Interviewer: Which surface of the target does this antibody cover? The target is flavodoxin from Megasphaera elsdenii: MVEIVYWSGTGNTEAMANEIEAAVKAAGADVESVRFEDTNVDDVASKDVILLGCPAMGSEELEDSVVEPFFTDLAPKLKGKKVGLFGSYGWGSGEWMDAWKQRTEDTGATVIGTAIVNEMPDNAPECKELGEAAAKA

The starting antibody Fv is: VH: QVQLVQSGAEVKKPGASVKVSCKASGYTFRYVATNWMRQAPGQGLEWMGWITPFRNRTTYADKFQGRVTFTLDTSISTAYMELSRLRSDDTAVYYCARIILENSGRPDYWGQGTLVTVSS VL: DVVMTQSPLSLPVTLGQPASISCRSSQSLLNRHGKSNLHWYLQKPGQSPQLLIYLNSKRFSGVPDRFSGSGSGTDFTLKISRVEAEDVGVYYCMQGFHSLLTFGQGTKLEIK

Co-folded model of the target and the binder:
Amino acid sequence: MVEIVYWSGTGNTEAMANEIEAAVKAAGADVESVRFEDTNVDDVASKDVILLGCPAMGSEELEDSVVEPFFTDLAPKLKGKKVGLFGSYGWGSGEWMDAWKQRTEDTGATVIGTAIVNEMPDNAPECKELGEAAAKA
Amino acid sequence: QVQLVQSGAEVKKPGASVKVSCKASGYTFRYVATNWMRQAPGQGLEWMGWITPFRNRTTYADKFQGRVTFTLDTSISTAYMELSRLRSDDTAVYYCARIILENSGRPDYWGQGTLVTVSS
Amino acid sequence: DVVMTQSPLSLPVTLGQPASISCRSSQSLLNRHGKSNLHWYLQKPGQSPQLLIYLNSKRFSGVPDRFSGSGSGTDFTLKISRVEAEDVGVYYCMQGFHSLLTFGQGTKLEIK
């Protein structure tokens, strides 16, 4: 079971979550997708393969009212987990994702991949690749 | 039905300050930055900076650093620009405009503009 | 600092004829996904600027399909396939990729 957990402000990261979910299903694995607001840290931490999605906000940072607190509480529970990260960006070149990947690796998790898209995903090979990697993990 | 409505024209003396308001409607204020531009008579557009409700972060263009202050009142969806120590070459139309935080840095909807005249 | 240079600065055009405006950036506007972060605005007489084209080639809501953008990286062109009277105004290219927003000088389009 692959667990996708995401936050989306304008729908770009939600569109990525949908493409990743489709790729996991096409690869023959069970998947569920939920918003950060609609789950909790303990339920997410119970999964073996976890995909987390958040767009770049402000000056290349995570969303700070929902995602940052959730990830802060989740991080101690990620040791030995397989984690993928995804999100859309507008300004910059993906610096928030580089930092998020490092934070996730520092927990003792294995980062199985990342996927980023500039604004709306109209051709998102990284989303397909991440979904396929998650299905094999 | 995205709208940005600015306060009315102002006449100021050199050395004074001016505060221009920009009231927004038709969108979620938390997900946008409010940008400020100005246009001197017969001249092109000049970016002054932006403010975001995310930690109330501001970025000021170097030319205006130390003279301009951006603030927000999220309870009434209003952004403010205050320019101090006015000079005659600050005479311009001042615009607010929104940038969606998840998009590249581009203003999509603009206010109607506020003429500020600085004369001795 | 990114410098945006437009040409021509004045563009008289006959109604119904095509128009073309050039914009050059002093630095590449190409992001890691191959999109050019170049935007076009029209300021009609007495009005505030309006977004026409974003990300080089995408038309903003309500913009007629006679407007198109092309180019990549540093060299960009706005085209109007057939100029109409409502197209009169000043056209600006703009970048927001390199943290500070910078505009071109403007191109004044007039009907001759």
């Amino acid at each position: 079971m692959v667990e996708i957990v995401y936050w989306s402000g304008t729908g770009n990261t939600e569109a990525m979550a949908n493409e990743i979910e489709a790729a996991v299903k096409a690869a023959g694995a069970d998947v569920e997708s939920v918003r950060f607001e609609d789950t909790n840290v303990d339920d997410v931490a119970s999964k073996d393969v976890i995909l987390l999605g958040c767009p770049a906000m402000g000056s290349e940072e995570l969303e700070d009212s929902v995602v940052e607190p959730f990830f802060t509480d989740l991080a101690p529970k990620l040791k030995g987990k397989k984690v993928g990260l995804f999100g859309s960006y507008g300004w910059g070149s993906g610096e928030w994702m580089d930092a998020w990947k490092q934070r996730t690796e520092d927990t003792g998790a294995t980062v199985i991949g990342t996927a980023i898209v500039n604004e709306m995903p109209d051709n998102a090979p990284e989303c397909k690749e991440l979904g396929e990697a998650a299905a094999k993990a | 039905q995205v709208q940005l409505v600015q306060s009315g024209a102002e006449v100021k003396k050199p050395g004074a300050s001016v505060k221009v308001s920009c009231k927004a409607s038709g969108y979620t204020f938390r997900y946008v930055a409010t940008n400020w531009m100005r246009q001197a008579p017969g001249q092109g557009l000049e970016w002054m900076g932006w403010i975001t409700p995310f930690r109330n972060r501001t970025t000021y263009a170097d030319k205006f650093q130390g003279r301009v202050t951006f603030t927000l009142d999220t309870s009434i969806s209003t952004a403010y620009m205050e320019l101090s120590r006015l000079r005659s070459d600050d005479t311009a139309v001042y615009y607010c405009a929104r940038i969606i935080l998840e998009n590249s840095g581009r203003p999509d909807y603009w206010g109607q503009g506020t003429l500020v005249t600085v004369s001795s | 600092d990114v410098v945006m240079t437009q040409s021509p600065l004045s563009l008289p055009v006959t109604l119904g004829q095509p128009a073309s405006i050039s914009c050059r950036s002093s630095q590449s506007l190409l992001n890691r996904h191959g999109k050019s972060n170049l935007h076009w605005y029209l300021q009609k007489p007495g009005q505030s600027p309006q977004l026409l084209i974003y990300l080089n080639s995408k038309r903003f809501s309500g913009v007629p399909d006679r407007f198109s953008g092309s180019g990549s990286g540093t060299d960009f062109t706005l085209k109007i396939s057939r100029v109409e009277a409502e197209d009169v105004g000043v056209y600006y290219c703009m970048q927001g990729f390199h943290s500070l927003l910078t505009f071109g000088q403007g191109t004044k389009l007039e009907i001759k």

Designer: The site is mostly loops, rich in glycine and acidic residues, with some adjoining strand and helix. Every structure here is computed, and every binding outcome is inferred from those models rather than measured. Numbering is sequential along each chain. Antibody residues are marked heavy or light, and unmarked ones are flavodoxin's.

Interviewer: What happens with heavy Glu102Ser, heavy Ser104Gln and light Arg32His?

Designer: Predicted binding is reduced. Neither this candidate nor the start docks convincingly, so contacts cannot explain it. The start remains the reference, the design that each candidate is built on and compared with.

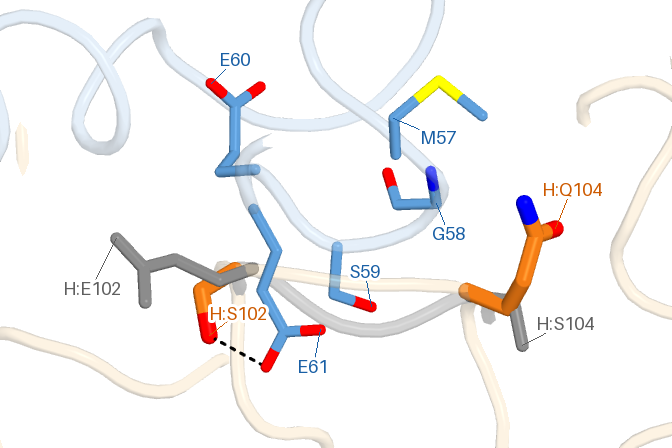
Heavy Glu102Ser and Ser104Gln near Met57 and Glu61, with the old binder overlaid on the new pose, old side chains gray, new ones orange and target residues blue. The close-ups each come from a single predicted structure, whose polar contacts are dashed; a bond that most other predictions lack is treated as absent in the text.

Interviewer: And heavy Leu101Gln, heavy Asn103Tyr and light Asn31Met?

Designer: Predicted binding is essentially unchanged, and there is still no reliable placement to interpret.

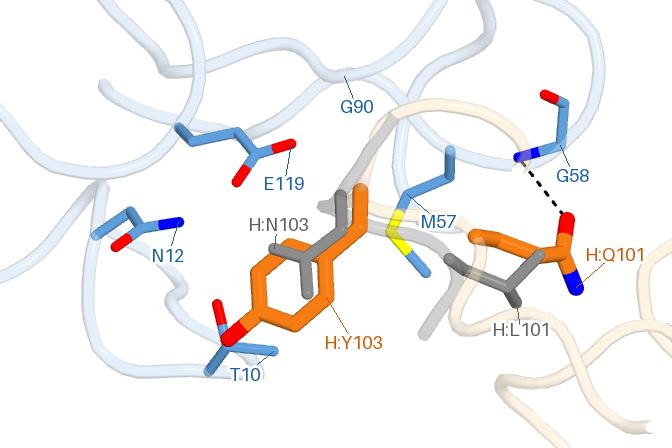
Heavy Asn103Tyr and Leu101Gln with Thr10, Met57 and Glu119.

Interviewer: What about heavy Arg57Lys, heavy Asn103Asp and light His33Asn?

Designer: Predicted binding is greatly improved, and this becomes the reference. A defined interface appears. Heavy Lys57 hydrogen-bonds to Ser59, and the heavy Asp103 backbone bonds to Trp91, although its acid lies near Glu119. Light Asn33 bonds to Tyr89 and the Asn118 backbone. No single change can take the credit.

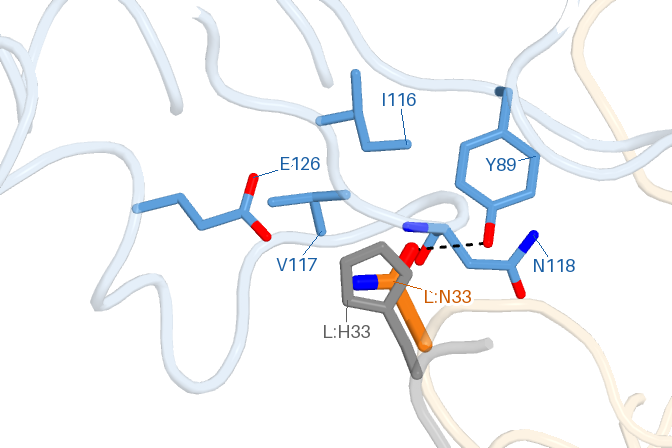
Light His33Asn beside Tyr89, Val117 and Asn118.

Interviewer: Then heavy Lys57Arg, heavy Thr58Lys and light Asn33His?

Designer: These improve predicted binding and all carry forward. Heavy Arg57 trades the Ser59 bond for a salt bridge with Glu61, plausibly suiting this acidic patch. Light His33 still bonds to Tyr89, and takes the Ile116 backbone in place of Asn118. Heavy Lys58 makes no lasting contact. Two changes are reversions, so the new reference differs from the start only by heavy Thr58Lys and Asn103Asp.

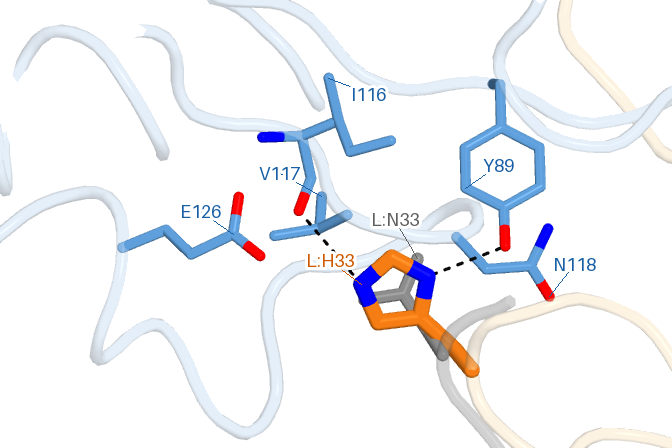
Light Asn33His beside Tyr89, Ile116 and Val117.

Interviewer: How do heavy Asp103Arg, light His33Asp and light Asn56Ala fare?

Designer: Predicted binding is probably reduced. Heavy Arg103 removes the like-charge pairing with Glu119, and light Asp33 keeps Tyr89. But light Arg32 leaves Ser93 for Glu126, and light Lys35 stops resting against Asn118, which may outweigh that relief. Light position 56 has no steady contact either way.

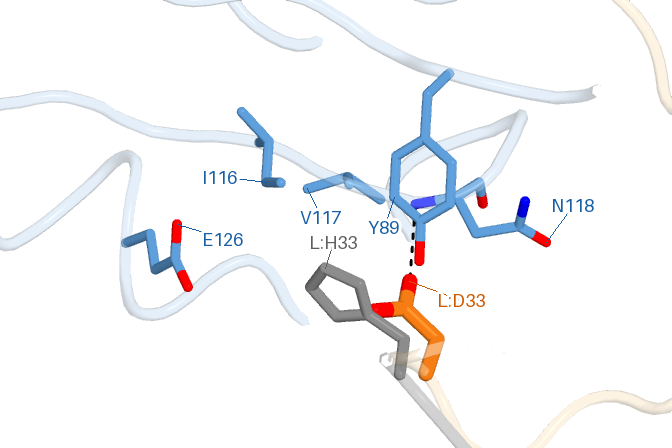
Light His33Asp with Tyr89, Asn118 and Glu126.

Interviewer: Take heavy Tyr31Phe, light Arg32Leu and light His33Leu.

Designer: Predicted binding is sharply reduced, and the antibody has no settled placement. Phenylalanine lacks the hydroxyl that heavy Tyr31 offers Glu63 and Ser65. Leucine side chains cannot replace the light chain's bonds to Ser93, Tyr89 and Ile116. Losing these polar anchors together is a likely cause.

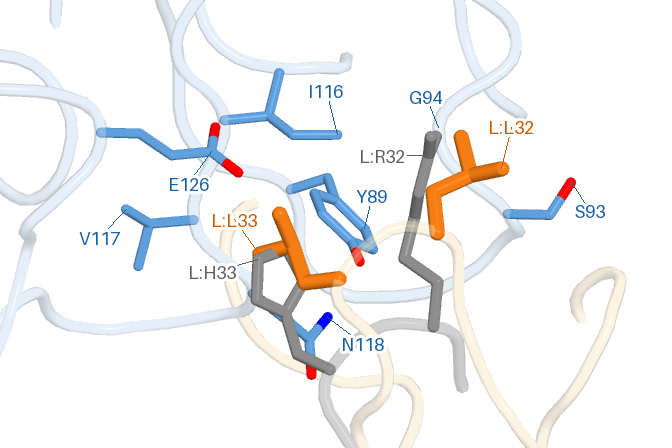
Light His33Leu and Arg32Leu with Tyr89, Ser93 and Ile116.

Interviewer: What of heavy Arg30His, light Arg32His and light Lys35Glu?

Designer: They probably reduce predicted binding. At heavy position 30, a salt bridge with Asp64 becomes a hydrogen bond. The light changes lose bonds to the Ser93 and Asn118 backbones, and neighbouring light His33 loses its bonds too, suggesting a looser loop.

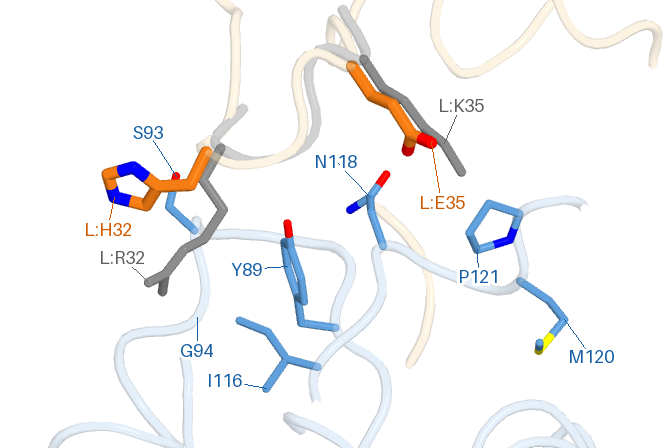
Light Arg32His and Lys35Glu near Ser93 and Asn118.

Interviewer: Suppose heavy Arg30His comes with heavy Glu102Ser and Gly105Tyr?

Designer: Predicted binding is about unchanged, so the reference stays. Heavy Ser102 gives up glutamate's bonds to Gly9, Thr10 and Gly90, keeping only contact with Pro55. Heavy Tyr105 lies against Trp91, which may compensate.

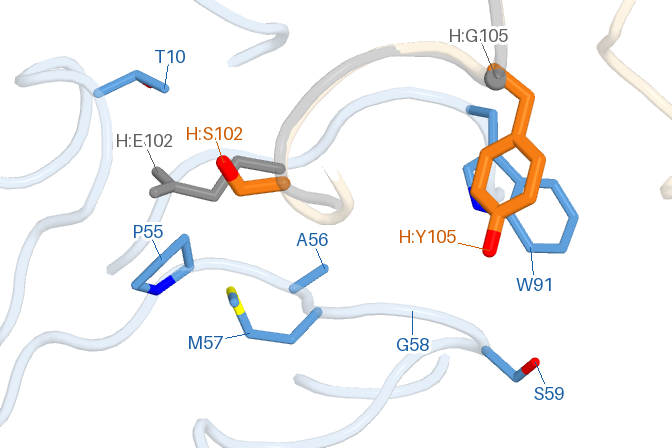
Heavy Glu102Ser and Gly105Tyr with Thr10, Pro55 and Trp91.

Interviewer: And heavy Arg30Lys, Ser104Asn and Gly105Ser?

Designer: A reduction in predicted binding is likely. Heavy Lys30 preserves the Asp64 bridge and heavy Ser105 meets Trp91. Heavy Asn104, however, loses serine's bonds to Gly90 and Glu119, possibly the main cost.

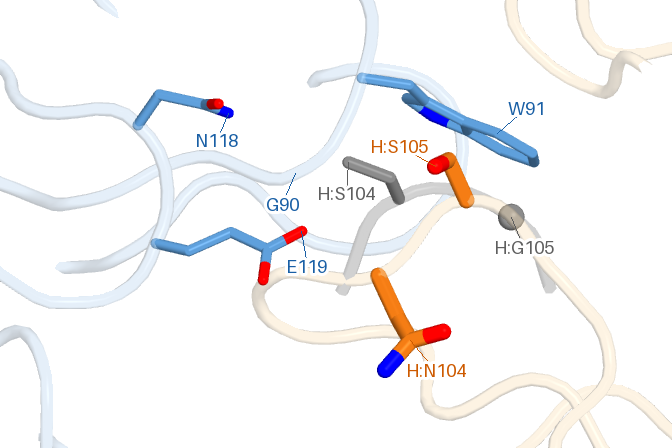
Heavy Ser104Asn and Gly105Ser near Gly90, Trp91 and Glu119.

Interviewer: What follows from heavy Asp103Arg, heavy Arg106Tyr and light His98Phe?

Designer: Predicted binding is reduced. Heavy Tyr106 cannot replace arginine's salt bridge with Glu119, heavy Arg103 loses the backbone bond to Trp91, and light Phe98 gives up already faint contacts. The missing bridge is a plausible contributor.

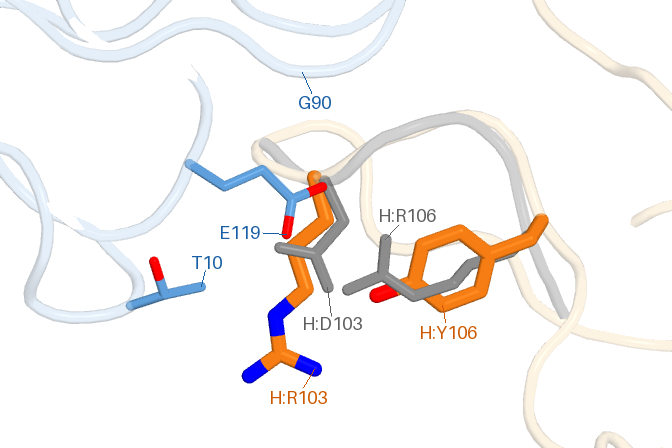
Heavy Asp103Arg and Arg106Tyr with Thr10, Gly90 and Glu119.

Interviewer: How about heavy Arg30Lys and Ser104Asn with light Gly96Arg?

Designer: That leaves predicted binding roughly unchanged. The Asp64 bridge survives, heavy Asn104 finds new hydrogen bonds with Gly58 and Trp91, and light Arg96 leans on Trp91. These may offset the lost bonds to Gly90 and Glu119.

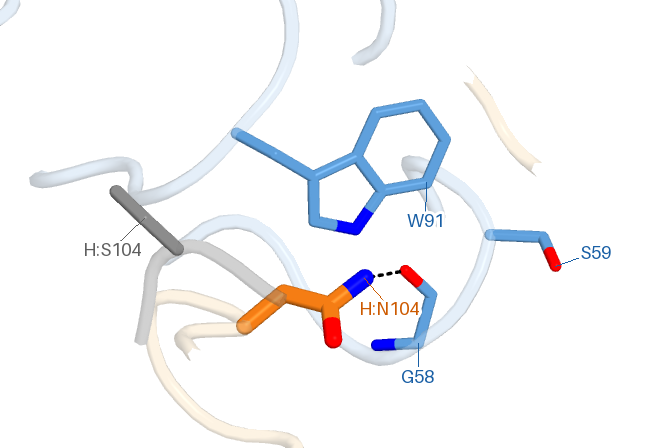
Heavy Ser104Asn near Gly58 and Trp91, with the old binder overlaid on the new pose.

Interviewer: Consider heavy Ile99Thr, heavy Asp103Asn and light His33Asn.

Designer: Predicted binding is probably reduced. The smaller, more polar heavy Thr99 loses isoleucine's contact with Trp91, and heavy Asn103 loses the bond to it. Light Asn33 stays well bonded, so a looser hold on tryptophan may be responsible.

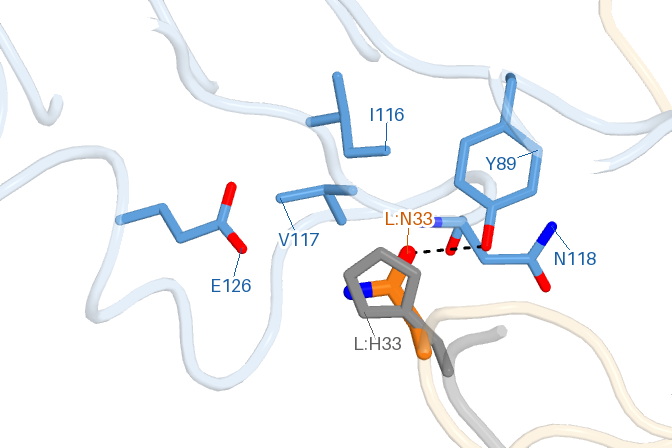
Light His33Asn with Tyr89, Val117 and Asn118.

Interviewer: And heavy Arg30Asn, light His33Asn and light His98Lys?

Designer: Here predicted binding is reduced. Light Lys98 gains a salt bridge with Glu95 and light Asn33 keeps Tyr89. But neutral heavy Asn30 loses Asp64, while heavy Tyr31 loses Trp7 and Glu63. The heavy-chain losses appear to dominate.

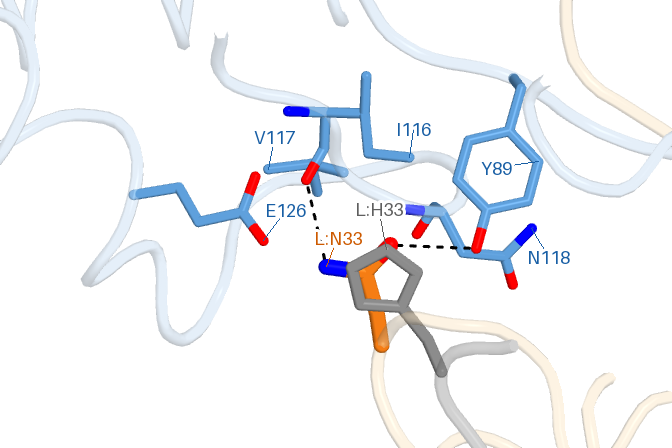
Light His33Asn near Tyr89, Ile116 and Asn118.

Interviewer: What do heavy Arg30Asn, Leu101Val and Ser104Leu do?

Designer: They greatly reduce predicted binding. The Asp64 bridge goes again, and heavy Val101 abandons Met57 and Gly58 for Glu119. Heavy Leu104, lacking a hydroxyl, exchanges Gly90 and Glu119 for Trp91. Such switches suggest that the loop sits differently.

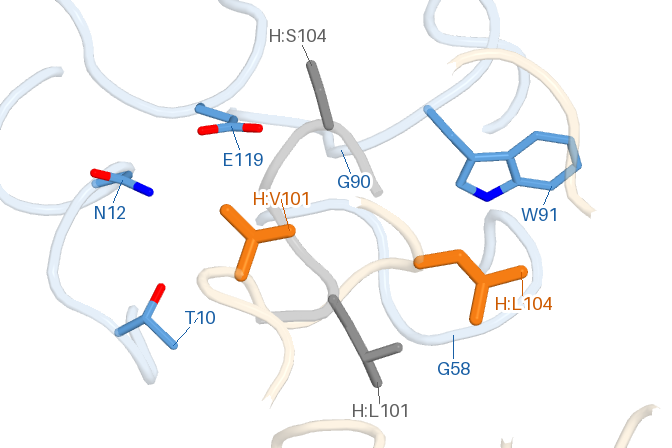
Heavy Leu101Val and Ser104Leu near Gly58, Trp91 and Glu119, with the old binder overlaid on the new pose.

Interviewer: Then heavy Ile99Ser, heavy Asp103Gly and light His33Asn?

Designer: Predicted binding is strongly reduced. Both heavy positions lose Trp91, and glycine may make their loop too flexible. Light Asn33 retains Tyr89, but heavy Tyr31 loses its Met57 contact and Glu63 bond.

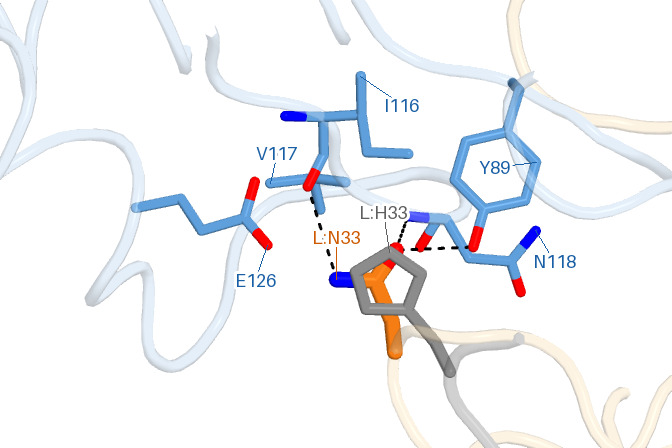
Light His33Asn alongside Tyr89, Ile116 and Val117.

Interviewer: What about heavy Ile100Asn, heavy Asp103Asn and light His33Asn?

Designer: This candidate has reduced predicted binding. Heavy position 100 only grazes the target before and after, so its contacts explain little. Light positions 32 and 33 both lose Ile116, and heavy Tyr31 loses its Ser65 bond, which may contribute.

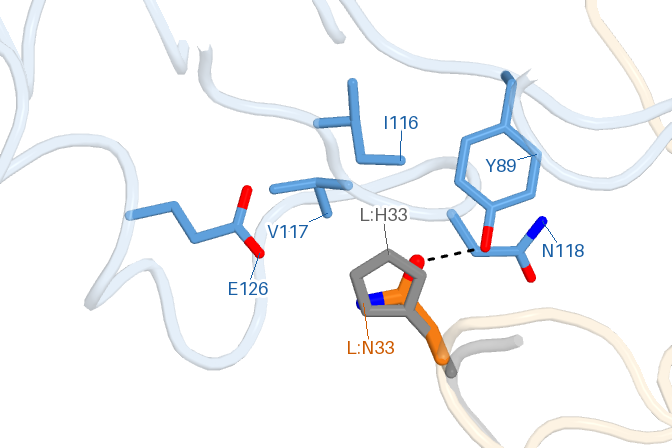
Light His33Asn shown with Tyr89, Ile116 and Asn118.

Interviewer: And heavy Phe54Ala, Arg55Ile and Leu101Ser?

Designer: Predicted binding is greatly reduced, with no dependable docking. In the reference, heavy Phe54 covers Met57, Glu61, Glu63 and Asp64, heavy Arg55 bridges to Glu61 and Glu68, and heavy Leu101 rests on Met57 and Gly58. Removing that bulk and charge together probably dismantles a central patch.

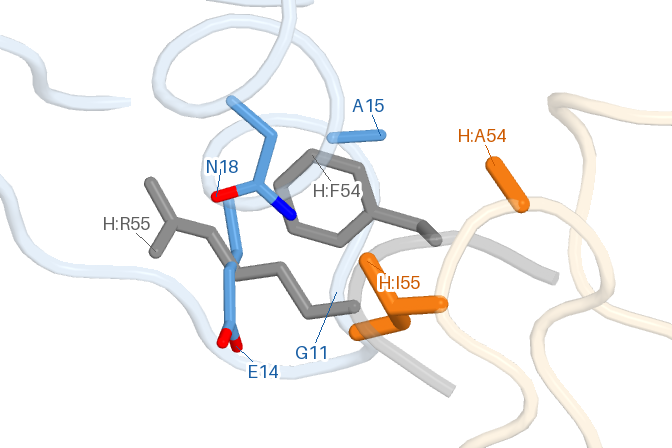
Heavy Arg55Ile and Phe54Ala near Gly11, Glu14 and Asn18, with the old binder overlaid on the new pose.

Interviewer: How do heavy Pro53Leu, heavy Asp103Asn and light Ser99Phe fare?

Designer: Predicted binding is improved, making this the reference. Light Phe99 keeps serine's Trp91 contact and also reaches Ser59. Heavy Asn103 loses the Trp91 bond but sits against Glu119 without a like charge, while heavy Leu53 just brushes Asp64. Added packing and less repulsion may help, though heavy Asn103 also appears in candidates that fare worse.

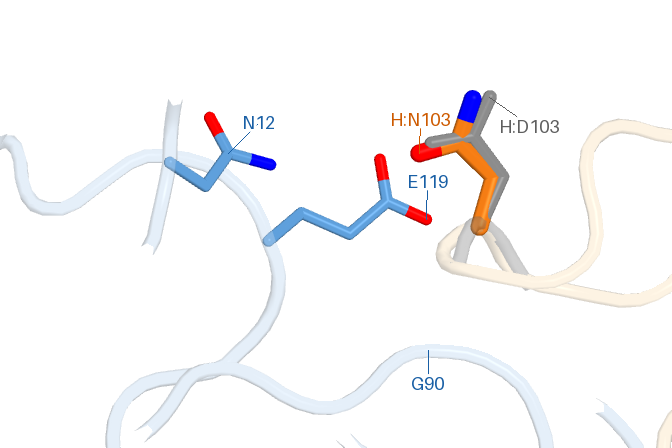
Heavy Asp103Asn with Asn12, Gly90 and Glu119.

Interviewer: What happens with heavy Ser104Trp, heavy Gly105Met and light His33Leu?

Designer: They reduce predicted binding. Heavy Met105 adds packing against Gly58 and Trp91, but heavy Trp104 loses bonds to Trp91 and Glu119, and light Leu33 loses those to Tyr89 and Ile116. Hydrophobic contact seems a poor substitute here.

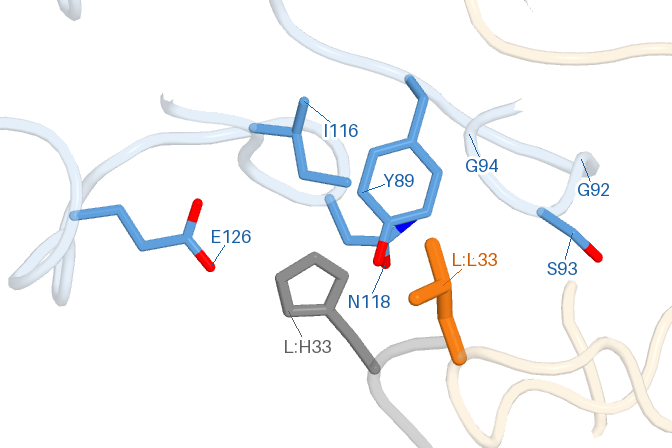
Light His33Leu beside Tyr89, Ser93 and Ile116.

Interviewer: Which design comes out best overall?

Designer: The current reference: VH: QVQLVQSGAEVKKPGASVKVSCKASGYTFRYVATNWMRQAPGQGLEWMGWITLFRNRKTYADKFQGRVTFTLDTSISTAYMELSRLRSDDTAVYYCARIILENSGRPDYWGQGTLVTVSS VL: DVVMTQSPLSLPVTLGQPASISCRSSQSLLNRHGKSNLHWYLQKPGQSPQLLIYLNSKRFSGVPDRFSGSGSGTDFTLKISRVEAEDVGVYYCMQGFHFLLTFGQGTKLEIK

Its predicted binding is greatly improved over the start, with a confidently modelled interface. Only heavy Pro53Leu, heavy Thr58Lys and light Ser99Phe remain as net changes. The first two make little or no contact, so direct interactions explain the gain only in part.

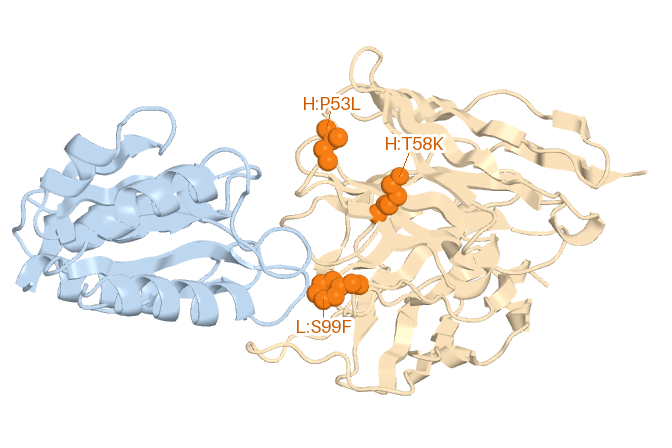
The whole final complex, with flavodoxin pale blue, the antibody pale orange and side chains that differ from the start as orange spheres.

Interviewer: So what does this target want from a binder?

Designer: The predictions favor positive side chains facing its acids: heavy Arg55 and Arg57 at Glu61, heavy Arg106 at Glu119, light Arg32 at Asp98 and light Lys58 at Asp122. They favor aromatic heavy Tyr31 and Phe54 over Met57, and a hydrophobic surround for Trp91 from heavy Trp50 and Ile99 with light Phe97 and Phe99.

Hydrogen bonds complete the fit, from the heavy Leu101 backbone to Gly58, small heavy Ser104 to Glu119, and light His33 to Tyr89 and Ile116. Heavy Glu102 bonds around Thr10, though it is replaceable in one combination.

The predictions argue against swapping polar anchors for greasy side chains, shrinking heavy positions 54, 99 or 101, or putting asparagine at heavy position 30. Because the changes come in groups, each single-position preference remains an inference.